A minibinder against a calcineurin-like phosphoesterase from Paenibacillus cremeus

The target was a calcineurin-like phosphoesterase domain-containing protein from Paenibacillus cremeus, possibly represented by only one domain. The site lay near the start of its chain, on a loop and the helices that follow. All structures were computed, and all outcomes were judged from those models rather than measured.

Target sequence: MRLLSVKDANKIIEAFLQPRWNFVTSPEEKDELHRLADELRKAAAPAPKLSFAVLSDIQYWDTKAAGKFSAALADLYRLNPELDDLVINGDLGDGRPEDYAKLGALVQNHPLADRIYYTIGNHEFYQAYYNSQGDWAPDSFPNGETDHASIARFLQFTGLSGLYYDRLIQGSFHVSGLRAI

Starting binder, 93 residues: SDAAEAAANSPENKRRIRRLRRRLERIAREILRTGRVNPEEIKEVVDDLVGVVKIPRHIARFLRFLIRLNRAETPREVAQVLLDYAAELAAMS

The target offered nonpolar side chains, including Leu3, Leu4, Ile12, Phe16, Leu17, Leu33, Leu36 and Leu40, bordered by charged ones such as Asp8, Arg20, Glu32 and Glu39. The binder faced them mainly with its third and fourth helices. Each candidate carried three binder edits and was compared with the parent sequence, the best design up to that point.

The first candidate, with Val46 to Pro, Pro56 to Ala and Leu63 to His, was predicted to destabilize the complex severely. No reliable binding arrangement emerged. In the parent, Leu63 had rested against the target's Leu17 and Leu36, Pro56 had met its Phe23 and Val24, and Val46 had grazed its Ile12. Histidine brought polar atoms to a greasy surface, while proline at 46 could have distorted the third helix; either might have contributed.

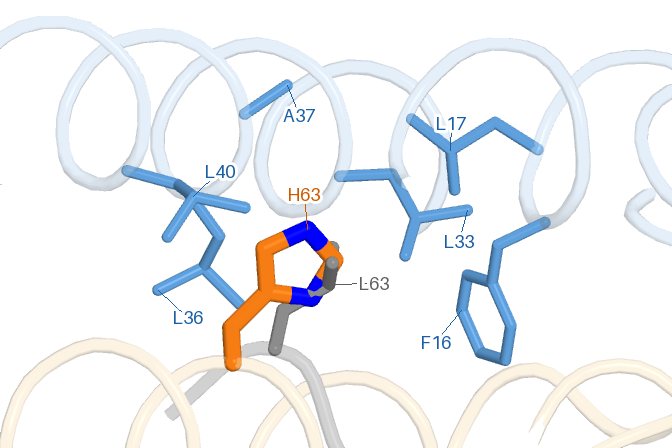
Leu63 to His beside the target's Leu17, Leu36 and Leu40, with the old side chain gray, the new one orange and target residues blue. In every panel, a dashed line is a polar contact in that particular model; the text follows the consensus of the predictions, so the two can differ.

Pro56 to Ser, Leu63 to Met and Leu66 to Met together ranked worse. Ser56 made no lasting contact. Met63 kept the target's Leu36 but exchanged Leu17 for Ala37, and Met66 kept its Leu4 and Leu40 but lost Ile12. Methionine preserved the nonpolar character, though its flexible, unbranched chain may have filled these spaces less well.

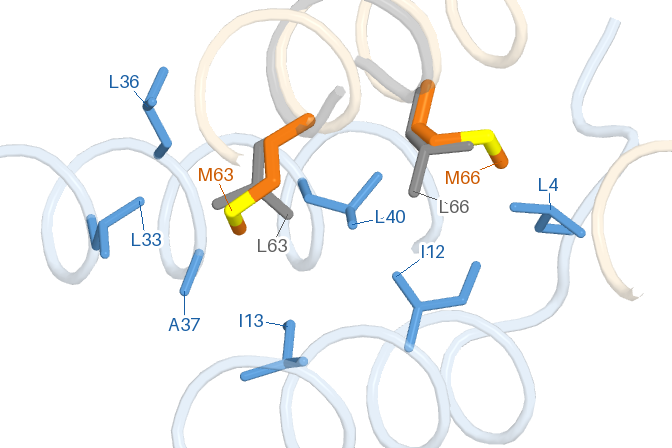
Leu63 to Met and Leu66 to Met among the target's Leu4, Ile12, Leu36, Ala37 and Leu40.

With Ala4 to Gly, Leu63 to Asn and Leu69 to Phe, the binder was much less likely to bind, by the model, and could not be placed with certainty. Ala4 had touched the target's Phe23, and Leu69 its Leu3. Asparagine is close to leucine in size, but its amide would find few hydrogen-bond partners between the target's leucines, making position 63 a plausible suspect.

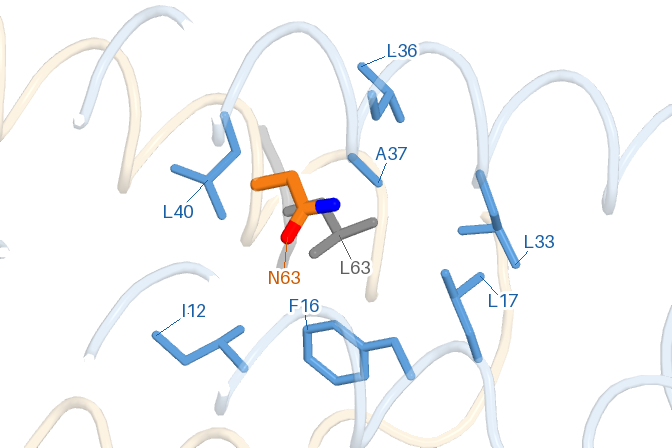
Leu63 to Asn near the target's Phe16, Leu17 and Leu36.

Combining Val50 to Ile, Ile59 to Leu and Leu66 to Val left the ranking essentially unchanged, and the parent was retained. Leu59 met the same target residues as isoleucine had, Phe16, Arg20 and Leu33, and Val66 likewise preserved its partners. Ile50 added the target's Ile12 and Ala15 while keeping a backbone hydrogen bond to Arg20. Modest aliphatic exchanges appeared tolerable here, but extra contacts brought no clear gain.

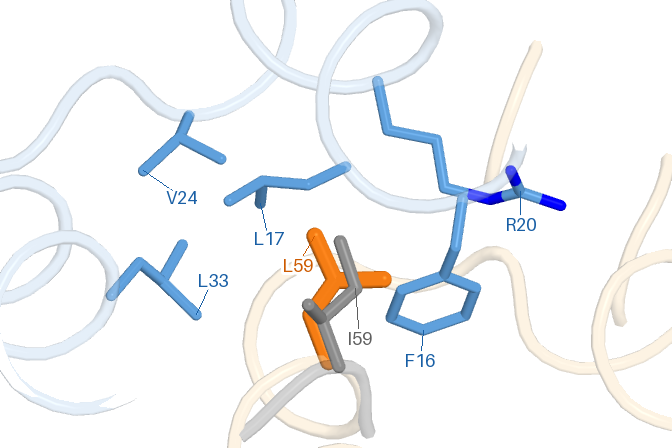
Ile59 to Leu beside the target's Phe16, Arg20 and Leu33.

The set of Lys43 to His, Val50 to Leu and Ile67 to Leu was predicted to weaken binding. Lys43's salt bridge with the target's Asp8 gave way to a hydrogen bond with the backbone of its Leu3, and position 50 lost its bond to Arg20. Ile67 had spanned the target's Leu36, Glu39 and Leu40, whereas Leu67 reached only Glu39. Moving a side chain's branch point can alter its fit even at constant size.

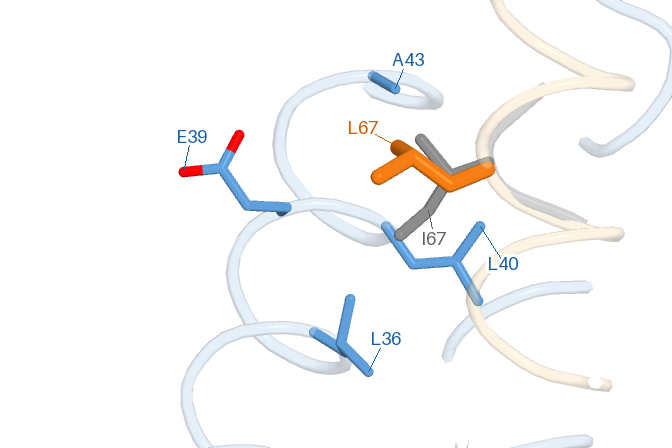
Ile67 to Leu near the target's Leu36, Glu39 and Leu40.

A candidate carrying Val37 to Trp, Val50 to Trp and Gly51 to Glu ranked worse. Trp37 kept the target's Met1 but lost Leu3. Trp50 only brushed its Ala15 and Phe16, without the hydrogen bond to Arg20, and Glu51 found no consistent partner. The large rings seemed unable to settle where the valines had sat.

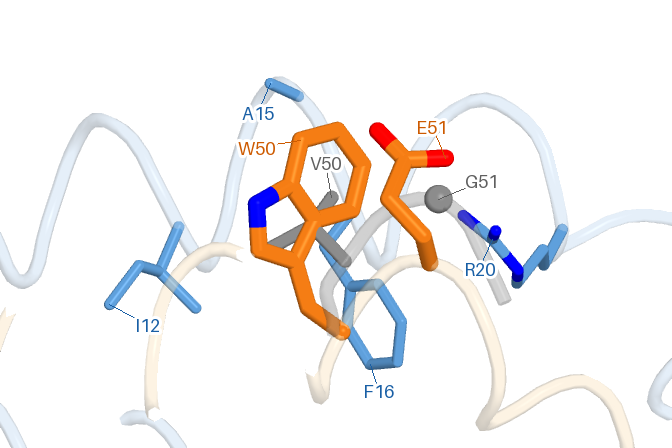
Val50 to Trp and Gly51 to Glu beside the target's Ala15, Phe16 and Arg20.

Glu25 to Leu, Lys43 to Leu and Ile59 to Ala were together predicted to stabilize the complex, and this candidate became the parent sequence. Leu43 gave up the salt bridge to lie against the target's Leu4. Ala59 kept the target's Phe16 and exchanged Arg20 and Leu33 for Trp21, while the binder's Pro56 gained Trp21 and Thr25. Position 25 of the binder made no persistent contact before or after. Exposed salt bridges often contribute little, so nonpolar contact at 43 may have been a good trade, although no edit was tested alone.

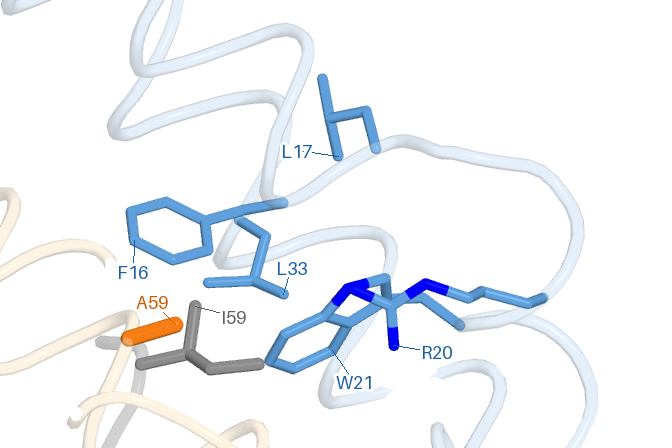
Ile59 to Ala among the target's Phe16, Arg20, Trp21 and Leu33.

The next candidate, Pro39 to Met, Pro56 to Arg and Ala60 to Trp, ranked far worse. Pro56 had lain against the target's Trp21, Val24, Thr25 and Glu29; Arg56 met only Phe16 and Trp21. Trp60, for all its bulk, merely skimmed the target's Leu33 and Leu36, as alanine had. Met39 added the target's Met1, but the binder's Arg64 lost its salt bridge to Glu32, suggesting that the larger residues had displaced the fourth helix.

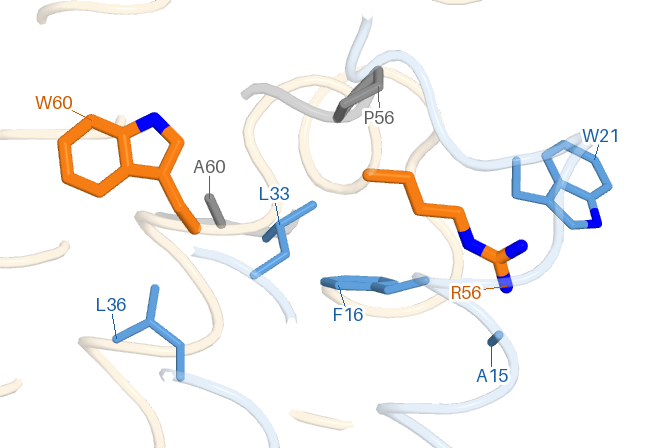
Pro56 to Arg and Ala60 to Trp near the target's Phe16, Trp21, Leu33 and Leu36, with the old binder laid onto the new pose.

Ala4 to Asp, Lys54 to Arg and Ile55 to Ser made the binder less likely to bind, by the model. Position 4 shifted from the target's Val24 to Phe23. Lys54 and Ile55 had both grazed its Trp21; now Arg54 grazed the like-charged Arg20 and Ser55 had no regular partner. The binder's Ala59 also lost Trp21 and Val50 lost Ile12, so edits at the rim may have loosened more central contacts.

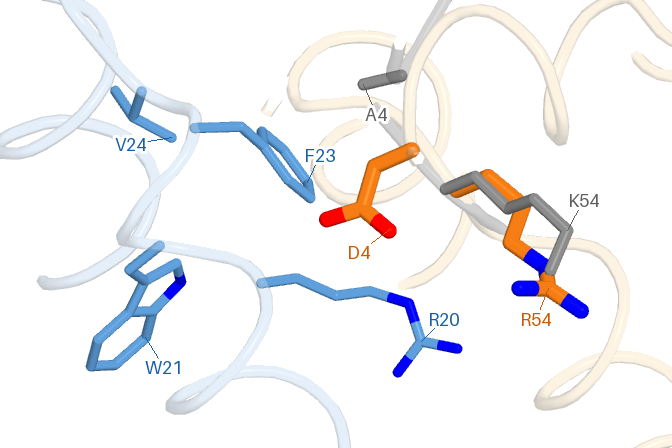
Ala4 to Asp and Lys54 to Arg near the target's Arg20, Trp21, Phe23 and Val24.

The model predicted much weaker binding for Pro39 to Leu, Ile42 to Glu and Ile55 to Leu. Pro39 and Ile42 had both pressed against the target's Leu3. Leu39 only brushed its Arg2, and neither Glu42 nor Leu55 held a contact. A carboxylate is a poor partner for leucine, and the dismantling of this small nonpolar cluster probably mattered.

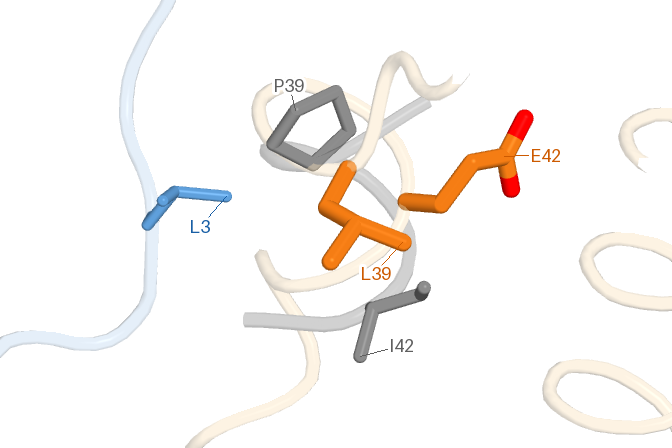
Pro39 to Leu and Ile42 to Glu beside the target's Leu3.

Pro39 to Asn, Ala60 to Ile and Leu69 to Asn ranked about level with the parent and were not carried forward. Both asparagines stayed against the target's Leu3, and Asn39 added a hydrogen bond to the backbone of its Arg2. Ile60 reached the target's Glu29, Glu32, Leu33 and Leu36, well beyond alanine's light touch. These gains may have been offset by losses, including the binder's Val50 parting from Phe16.

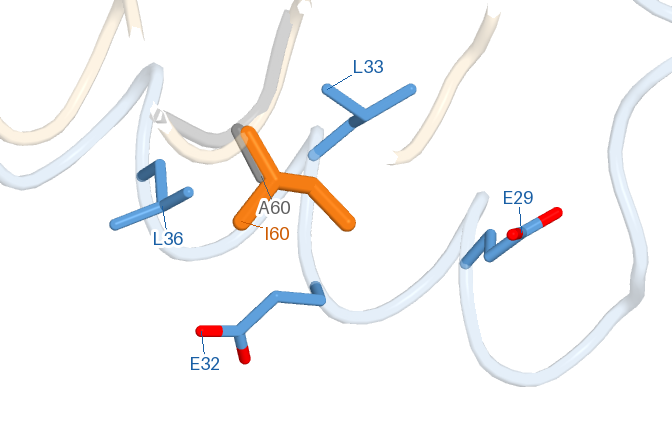
Ala60 to Ile against the target's Glu29, Glu32, Leu33 and Leu36.

Pro39 to Met, Leu63 to Ile and Ile67 to Asn were predicted to destabilize the complex greatly, leaving no dependable model of it. Leu63 and Ile67 had shared the target's Leu36, with Ile67 also covering Glu39 and Leu40. A differently branched residue at 63 and a polar one at 67 could have spoiled successive turns of the same helix.

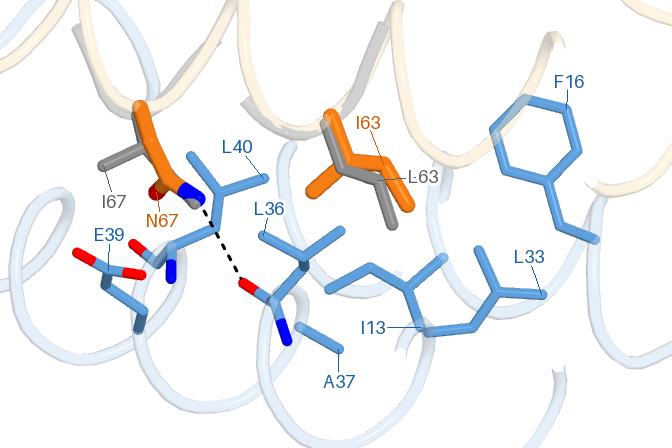
Ile67 to Asn and Leu63 to Ile near the target's Leu36, Glu39 and Leu40.

The combination of Ala60 to Phe, Leu63 to Ser and Val78 to Leu ranked far worse. Again the binder's position was uncertain. Ala60 and Val78 had made only marginal contacts, whereas Leu63 had sat firmly against the target's Leu36. Small, polar serine would probably leave that surface uncovered, and the neighboring phenylalanine apparently did not compensate.

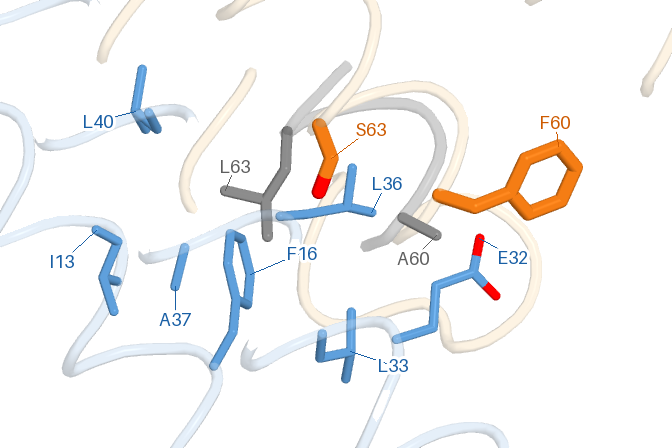
Leu63 to Ser and Ala60 to Phe near the target's Leu33 and Leu36, with the variant laid onto the earlier design's pose.

For Lys54 to Asp, Ala60 to Lys and Ala72 to Gly, the prediction was a large weakening of binding. Lys60 formed a new salt bridge with the target's Glu32, but Asp54 came close to the like-charged Glu29, and Gly72 lost alanine's backbone hydrogen bond to Met1. The binder's Val37, Pro39 and Ile42 also let go of the target's Met1 and Leu3. Release of that terminal loop may have outweighed the new charge pair.

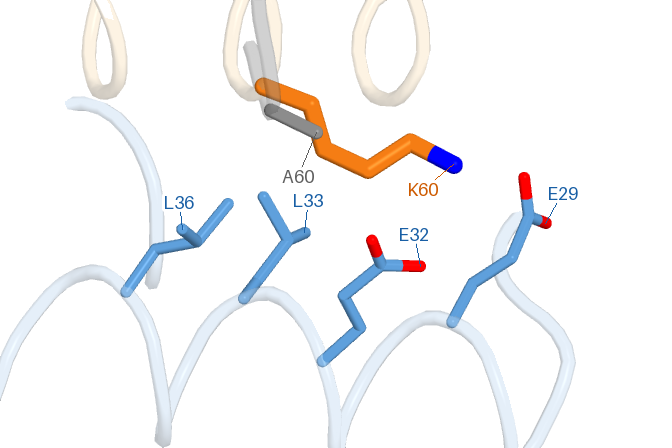
Ala60 to Lys beside the target's Glu29, Glu32, Leu33 and Leu36.

A binder with Ile55 to Val, Leu63 to Gly and Leu69 to Gly was far less likely to bind, by the model, which gave it no trustworthy placement. The leucines had contacted the target's Leu36 and Leu3, respectively, while Ile55 had only grazed Trp21. Glycine offers no side chain and favors helices poorly, so both the contact surface and the fourth helix may have suffered.

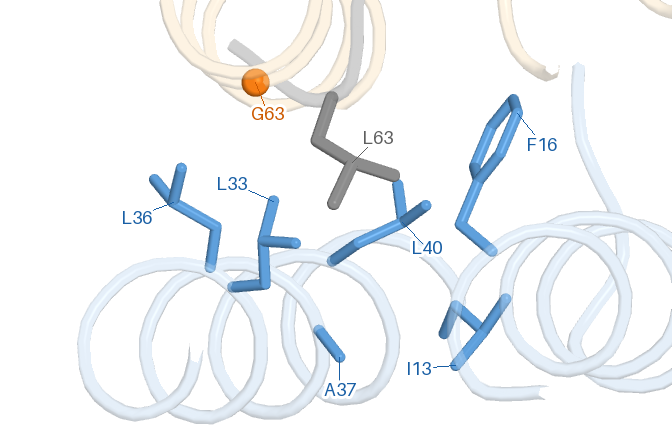
Leu63 to Gly near the target's Phe16, Leu36 and Leu40, with the variant laid onto the earlier design's pose.

Leu43 to Ile, Asp47 to Phe and Ala59 to Ile were predicted to strengthen binding, and all three were kept. Asp47 had lacked a stable partner, whereas Phe47 lay across the target's Asp8 and Ile12. Ile59 reached its Leu17, Arg20, Trp21 and Leu33, and the backbones of the binder's Val50 and Val53 gained hydrogen bonds to Arg20. Ile43 left the target's Leu4 and only skimmed Leu3 and Asp8. Wider nonpolar coverage plausibly helped, and the return of isoleucine at 59 cautioned against crediting alanine for the earlier gain.

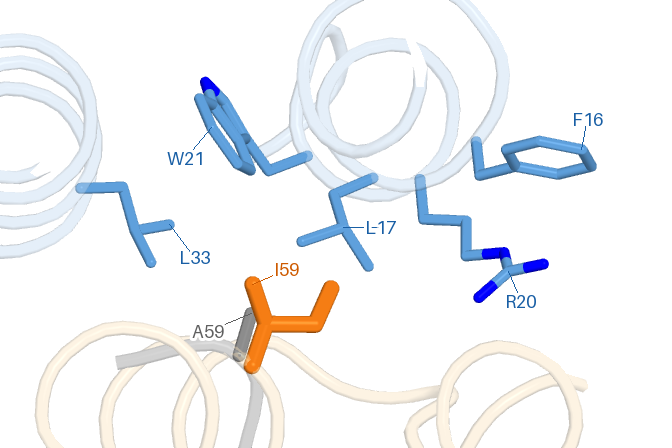
Ala59 to Ile among the target's Leu17, Arg20, Trp21 and Leu33.

This candidate was the best overall, ranking far better than the start and having a confidently modelled interface. Its net edits were Glu25 to Leu, Lys43 to Ile and Asp47 to Phe.

Final binder: SDAAEAAANSPENKRRIRRLRRRLLRIAREILRTGRVNPEEIIEVVFDLVGVVKIPRHIARFLRFLIRLNRAETPREVAQVLLDYAAELAAMS

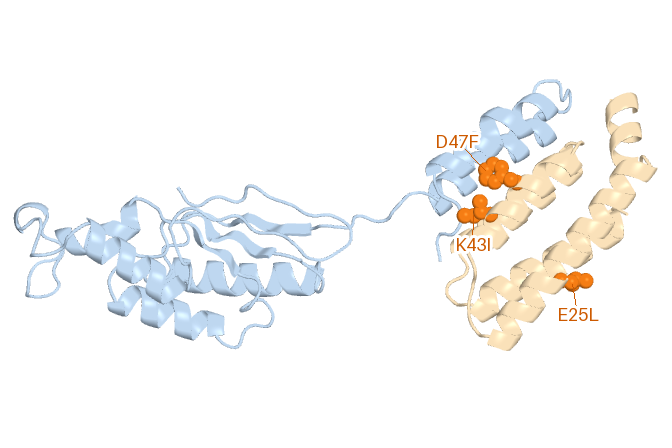
The whole final complex, with the target pale blue, the binder pale orange and side chains that differ from the start as orange spheres.

The predictions favored a nonpolar face on the binder's fourth helix, with Ile59, Leu63, Leu66 and Ile67 covering the target's Ile12, Leu17, Trp21, Leu33, Leu36 and Leu40. Leucine looked especially suitable at 63: every candidate replacing it ranked worse, though always with other edits present. Positions 59 and 66 allowed some aliphatic variation. The best design also placed Phe47 over the target's Ile12, compact Val50 against its Phe16 and Pro56 beside its Val24, with an aliphatic residue at 43.

The models also favored enclosing the target's Leu3 with the binder's Val37, Pro39, Ile42 and Leu69, while Asn70 and Ala72 hydrogen-bonded to the backbone of that terminal loop. At the margins, the binder's Arg64 and Arg71 paired with the target's Glu32 and Glu39, and its backbone at 50 and 53 engaged Arg20. The features to avoid, as inferred from these grouped edits, were polar residues at 42, 63 and 67, glycine within the fourth helix, large aromatic rings at 50 and 60, and like charges facing each other at the rim.